# Design review: a minibinder against a BrnT family toxin

The binder covers a surface made of a β-strand, a short helix and the C-terminal tail of its target, a BrnT family toxin from Alphaproteobacteria. The strand is largely hydrophobic, while the helix and tail carry several charges.

Target sequence: MEIEFDPAKDAVNIAKHGVSLSRAADLEILAFIEDDRNEYGEVRYRAWGLIDGKSYCLAFTHRNGAVRAISLRRAHRKEMDRYAPQDQ

Starting binder, 63 residues: MIVVRLKEGNIYITERQLRFFRRRYKEYKKEYEAGGLSKSRREGMYKPLKRYEEVIEEVEKNQ

Predicted complex (target, then binder):
Amino acid sequence: MEIEFDPAKDAVNIAKHGVSLSRAADLEILAFIEDDRNEYGEVRYRAWGLIDGKSYCLAFTHRNGAVRAISLRRAHRKEMDRYAPQDQ
Amino acid sequence: MIVVRLKEGNIYITERQLRFFRRRYKEYKKEYEAGGLSKSRREGMYKPLKRYEEVIEEVEKNQ
Repeated sequence: MEIEFDPAKDAVNIAKHGVSLSRAADLEILAFIEDDRNEYGEVRYRAWGLIDGKSYCLAFTHRNGAVRAISLRRAHRKEMDRYAPQDQ
Repeated sequence: MIVVRLKEGNIYITERQLRFFRRRYKEYKKEYEAGGLSKSRREGMYKPLKRYEEVIEEVEKNQ
């Protein structure tokens, strides 16, 4: 999966969540939704999945055949239960 | 990917993930209806159970 990201947003994501946006390439996506549209009609998505067996939530857009990562953080239990329930 | 069309928007899930939804629904529904749960546990199960029901009902409409 080709991943792009803004280095400035990556720095913010590391400071805020302790994980680089580059890790989006390692996400095994289990579910996603269309989360929002910006004022120019660009669709933003939110995905839930696993990196190294741990639950993450990725905000991204789709651009020129690539995924542009916006934010990446650990997923909360409630949202995983809602969108991507797991065994156990 | 399977598209699940809900009132609040579409959810896109894998077929494998759909099987997890079905299994979790059956397990939660039985536990919820069996009784003997604490008040806190019942309240915590209600929203997930309703979500699973909505997803499964929508998928089954298209089968």

The binder's second strand pairs with the target strand, which spans Glu28 to Ile33, and its helices meet the target from Asp81 to Asp87. All structures and changes in binding described here come from computation, not experiment. Each variant is made from, and compared with, the best design so far, called the reference.

## p.Phe20Lys

The replacement p.Phe20Lys is predicted to be advantageous. In the binder's first helix, Phe20 rests against target Asp87. Lysine keeps that contact and adds a hydrogen bond to target Gln86. A flexible, positive side chain probably suits this polar, acidic tail better than an aromatic ring does. Lys20 is carried forward.

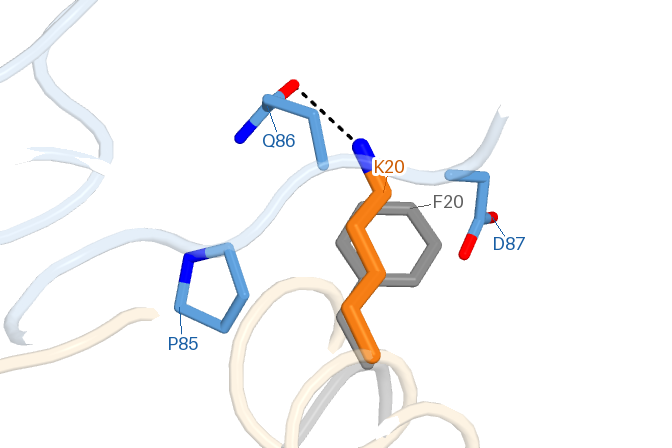
Close-up of p.Phe20Lys, with the old side chain gray, the new one orange, and target Pro85, Gln86 and Asp87 blue. The close-ups each come from a single predicted structure, whose polar contacts are dashed; the text follows the consensus of the predictions, so the two can differ.

## p.Ile13Met and p.Arg23Asn

With p.Ile13Met and p.Arg23Asn together, predicted binding is much weaker. In the reference, the binder's strand residue Ile13 touches target Ala31, and its helix residue Arg23 forms a salt bridge with target Asp87. The variant cannot be placed reliably on the target. Disturbed packing, the lost charge or both could be responsible.

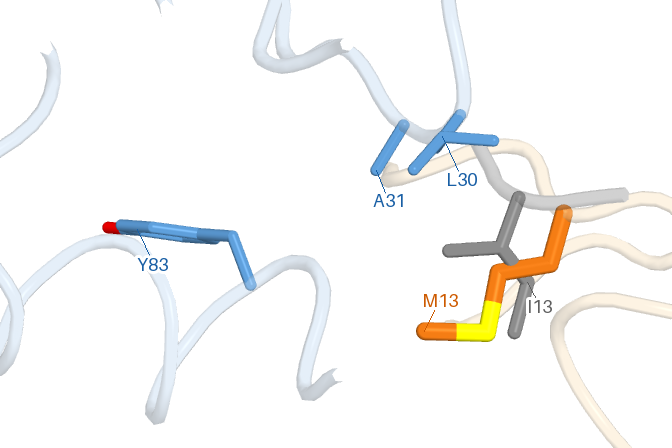
The p.Ile13Met replacement, overlaid on the earlier design's pose, with target Leu30, Ala31 and Tyr83.

## p.Gln17Thr

Predicted binding is greatly improved by p.Gln17Thr. Gln17, in the binder's first helix, contacts target Leu30 and Ala84 and hydrogen-bonds to Gln86 and the Pro85 backbone. Threonine stays against Ala84 but bonds to the Leu30 backbone instead, so its short side chain may tie the helix to the target strand.

Elsewhere, binder Lys20 trades its bond to target Gln86 for contact with Pro85. Binder Arg51 gains a hydrogen bond to the target backbone at Arg82, while binder Tyr52 loses its own at Asp81. This variant becomes the reference.

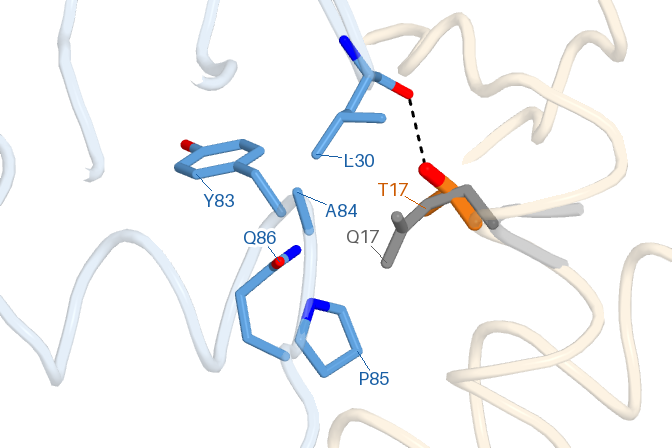
The site of p.Gln17Thr, with target Leu30 and Tyr83 to Gln86.

## p.Thr14Ile

Introducing p.Thr14Ile is predicted to be severely damaging. Binder Thr14 lies against target Leu30 and pairs with it backbone to backbone. With isoleucine, no dependable bound arrangement emerges. The larger side chain may crowd the strand pairing, and Thr14 stays.

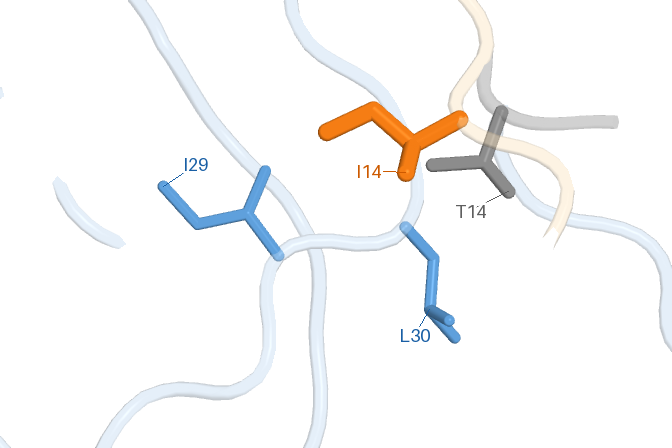
A view of p.Thr14Ile beside target Ile29 and Leu30.

## p.Asn10His

After p.Asn10His, predicted binding is essentially unchanged. Asn10, on the binder's pairing strand, only grazes target Phe32 and Ile33, and histidine grazes Ile33 alone. Neither seems to contribute much, and the reference stands.

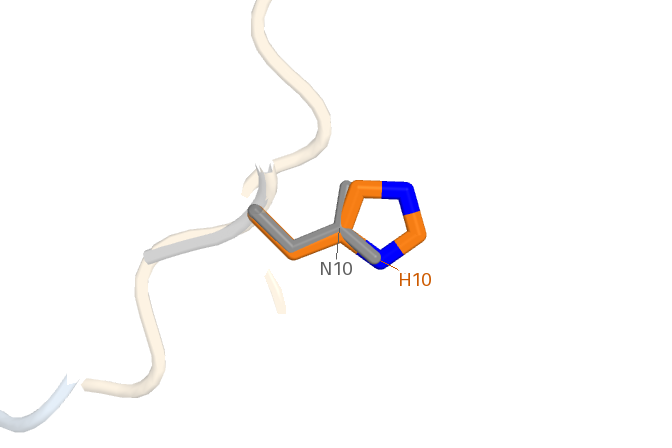
Close-up of p.Asn10His, with no target residue near enough to be drawn.

## p.Arg51Lys

The p.Arg51Lys replacement is predicted to be tolerated, without gain. From the binder's second helix, Arg51 touches target Arg82 and hydrogen-bonds to its backbone. Lysine gives up these contacts and leaves a positive charge near Arg82, while binder Tyr52 regains its bond to the target Asp81 backbone. The effects may offset each other. Arg51 is retained.

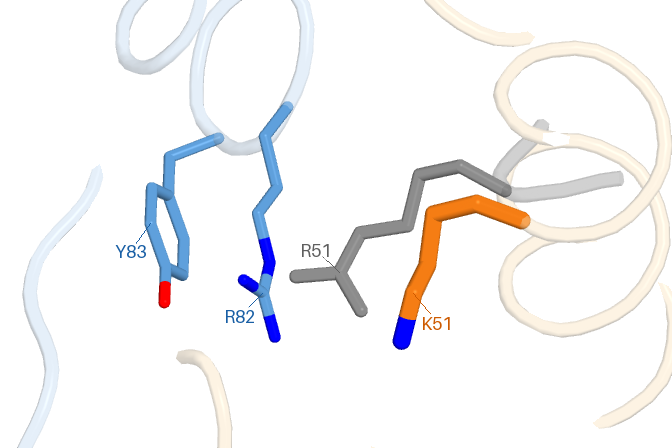
The p.Arg51Lys replacement with target Arg82 and Tyr83.

## p.Ile13Phe and p.Phe21Asn

Combining p.Ile13Phe with p.Phe21Asn sharply reduces predicted binding. Binder position 13 still meets target Ala31, now with a bulky ring. In the binder's first helix, Phe21 lies against target Tyr83 and Pro85, whereas asparagine reaches only Pro85. Binder Arg51 also loses its bond to the target backbone as binder Tyr52 gains one. Crowding at 13 and lost hydrophobic packing at 21 are both plausible causes, and neither replacement is kept.

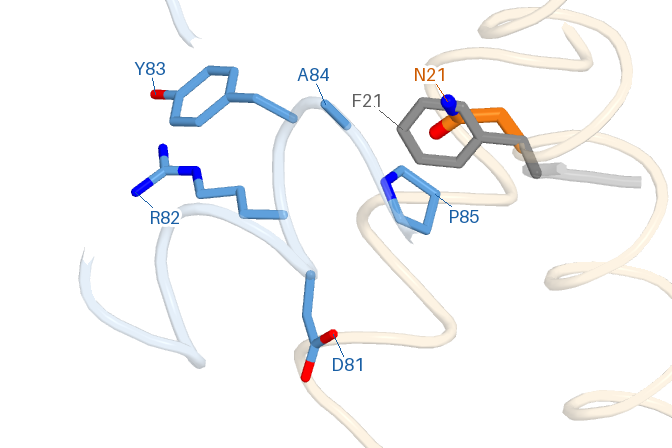
The site of p.Phe21Asn, with target Asp81 to Pro85.

## p.Tyr12Phe

Predicted binding stays about level with p.Tyr12Phe. Either residue on the binder strand sits against target Phe32 and pairs with its backbone, so the tyrosine hydroxyl appears dispensable. The reference keeps Tyr12.

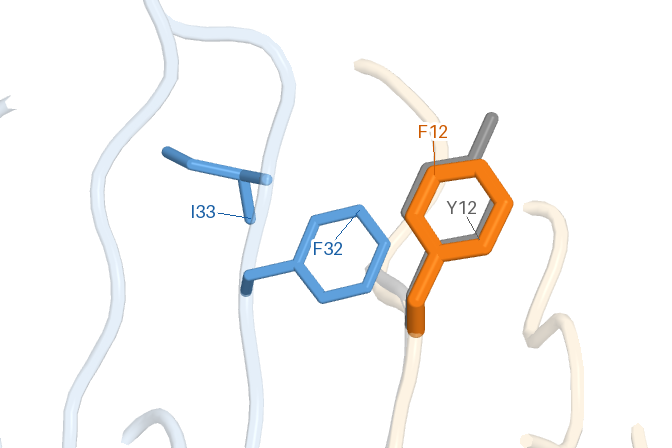
A view of p.Tyr12Phe with target Phe32 and Ile33.

## p.Thr14Val and p.Tyr28Trp

Together, p.Thr14Val and p.Tyr28Trp are predicted to be tolerated, with no clear benefit. Valine is close to threonine in shape and preserves both the backbone pairing and the packing with target Leu30. This suggests that isoleucine's earlier problem is size more than the missing hydroxyl. Binder position 28, in the first helix, makes no consistent target contact with either ring, and binder Tyr52 recovers its bond to target Asp81. The pair is not adopted.

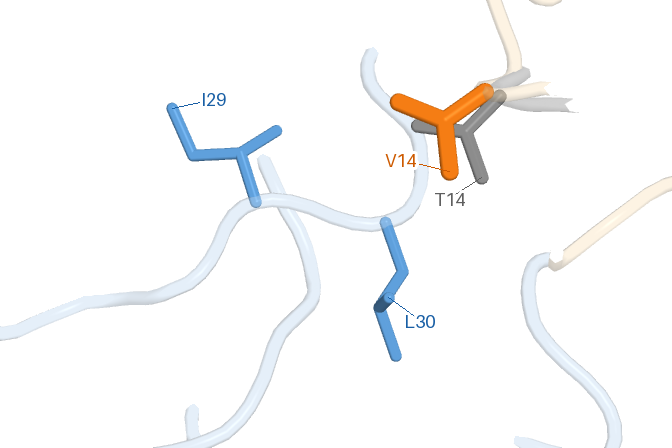
Close-up of p.Thr14Val with target Ile29 and Leu30.

## p.Ile13Phe and p.Arg51Gln

For p.Ile13Phe with p.Arg51Gln, predicted binding is far weaker. Binder Phe13 still contacts target Ala31, but binder Gln51 lacks arginine's hydrogen bond and only brushes target Arg82. Binder Thr17 also loses contact with target Ala84. Every variant that alters Ile13 fares badly, which suggests a tight fit there, although none changes it alone. The reference is retained.

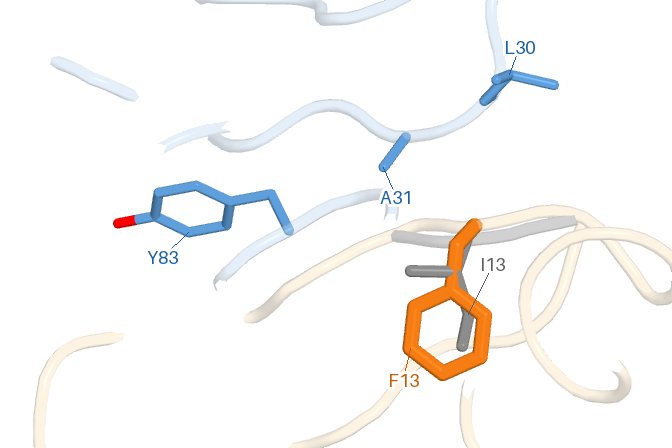
The p.Ile13Phe replacement among target Leu30, Ala31 and Tyr83.

## p.Asn10Thr

The replacement p.Asn10Thr makes little difference to predicted binding. Like histidine, threonine loses the faint contact with target Phe32 and just skims Ile33. Binder position 10 again looks peripheral, and Asn10 stays.

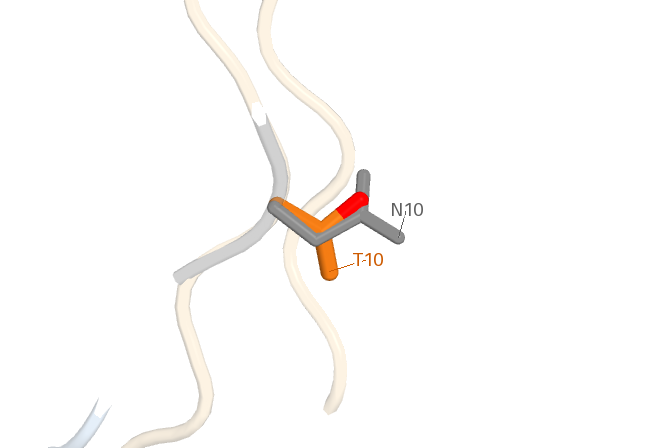
The site of p.Asn10Thr, where no target residue lies close enough to appear.

## p.Ile11Leu

With p.Ile11Leu, predicted binding is about the same. Both side chains reach from the binder strand to target Ile33 and Tyr83, so an aliphatic residue of equal size seems to serve despite different branching. Ile11 remains in the reference.

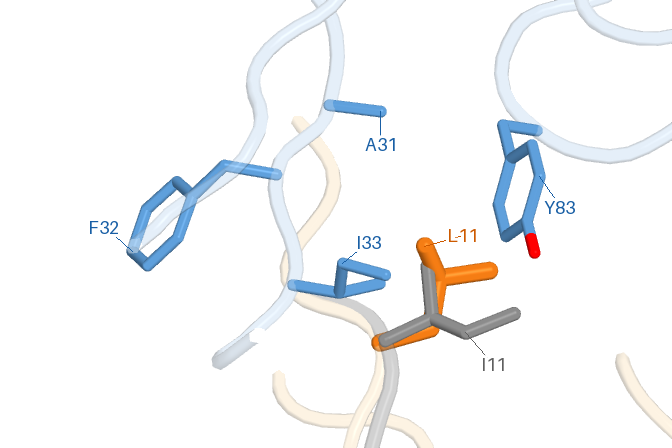
A view of p.Ile11Leu with target Ala31, Phe32, Ile33 and Tyr83.

## p.Tyr12Arg

The p.Tyr12Arg replacement is predicted to be neutral. Arginine maintains the backbone hydrogen bonding and the packing with target Phe32, the latter presumably through the aliphatic part of its side chain. An aromatic ring appears unnecessary at this binder position, but the reference does not change.

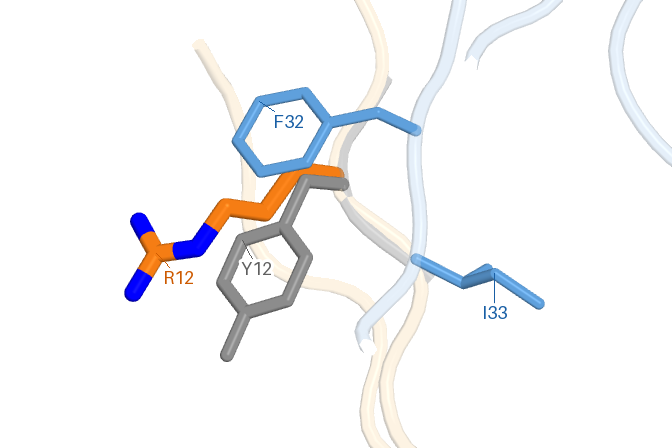
Close-up of p.Tyr12Arg beside target Phe32 and Ile33.

## p.Thr17Ile and p.Phe21Leu

Pairing p.Thr17Ile with p.Phe21Leu is predicted to be highly damaging. The modelled complex is too uncertain for new contacts to be read. Isoleucine lacks the hydroxyl that binder Thr17 can offer the target Leu30 backbone, and leucine has less surface than binder Phe21 to lay on target Tyr83 and Pro85. Either loss could matter, and both reference residues stay.

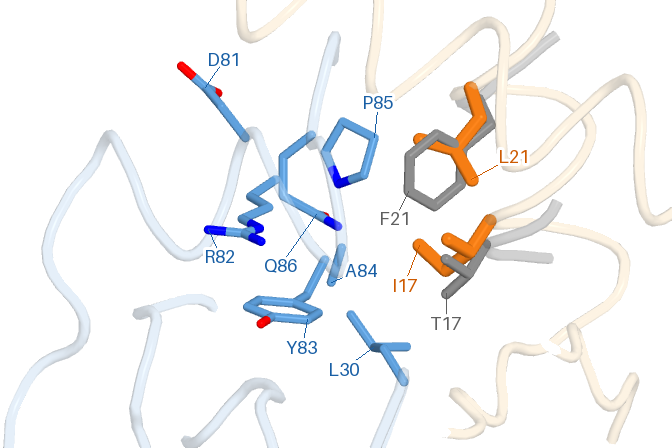
The p.Thr17Ile and p.Phe21Leu replacements, with target Leu30 and Asp81 to Gln86.

## p.Ile11Trp

Predicted binding falls steeply with p.Ile11Trp. Tryptophan still touches target Ile33 and Tyr83, while binder Arg51 loses its bond to the target Arg82 backbone. These contacts do not explain the size of the drop, since p.Arg51Lys loses the same bond without penalty. The indole may be too large for a space that accepts isoleucine or leucine. Ile11 is kept.

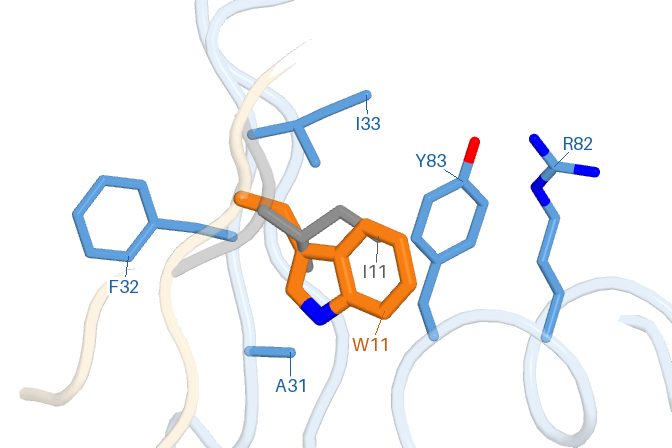
The site of p.Ile11Trp, with target Ala31 to Ile33, Arg82 and Tyr83.

## p.Arg16Lys and p.Tyr28Trp

With p.Arg16Lys and p.Tyr28Trp, predicted binding is stronger. In the binder's first helix, Lys16 keeps arginine's salt bridge to target Glu28 and its contact with Leu30. Binder Trp28 lightly touches target Asp81, whereas tyrosine has no steady partner. Binder Tyr52 now rests on Asp81 and hydrogen-bonds to its backbone, while binder Arg51 loses its bond to target Arg82.

Closer packing around Asp81 may contribute. However, Trp28 brings no gain alongside Val14, and Lys16 is never tried alone, so neither can take sole credit. Both are carried forward.

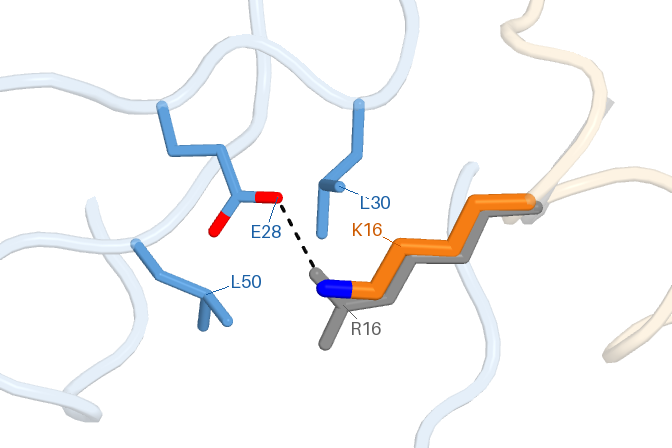
Close-up of p.Arg16Lys with target Glu28, Leu30 and Leu50.

## The design with p.Arg16Lys, p.Gln17Thr, p.Phe20Lys and p.Tyr28Trp

This last reference is the best design of the series. Its interface is modelled with confidence, and its predicted binding is much stronger than that of the starting binder.

Final sequence: MIVVRLKEGNIYITEKTLRKFRRRYKEWKKEYEAGGLSKSRREGMYKPLKRYEEVIEEVEKNQ

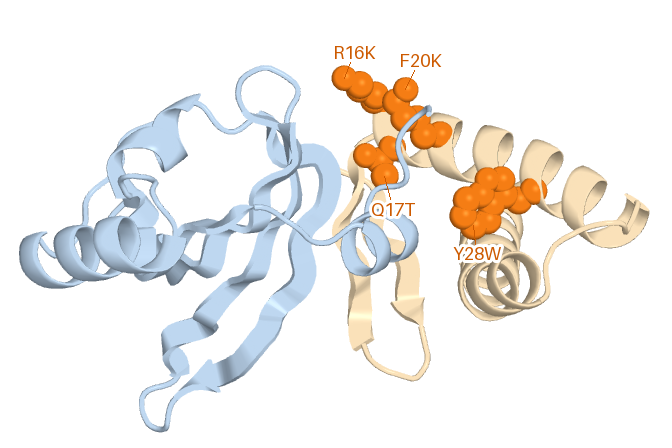
The whole final complex, with the target pale blue, the binder pale orange and side chains that differ from the start as orange spheres.

## What this target wants from a binder

Along the target strand, the predictions favor backbone pairing from binder positions 12 and 14 to target Phe32 and Leu30, supported by moderately sized side chains. That means isoleucine or leucine at 11, probably isoleucine at 13, and threonine or valine at 14. Position 12 accepts tyrosine, phenylalanine or arginine, and position 10 is indifferent to the residues tried.

In the binder's first helix, they favor threonine at 17, bonded to the target Leu30 backbone, and probably phenylalanine at 21, against target Tyr83 and Pro85. Positive side chains complement the surrounding acids: in the final model, binder Lys16 pairs with target Glu28, binder Lys20 and Arg23 with target Asp87, and binder Arg24 with target Asp81. Binder Glu8 answers the positive charge of target Arg82. A benefit from binder Trp28 is supported only in combination with Lys16.

The main thing to avoid is extra bulk on the binder strand, namely tryptophan at 11 or isoleucine at 14. Replacing Ile13 or Phe21, or removing the Thr17 hydroxyl or the charge at 23 or 51, also accompanies much weaker predicted binding, though that evidence comes from paired replacements.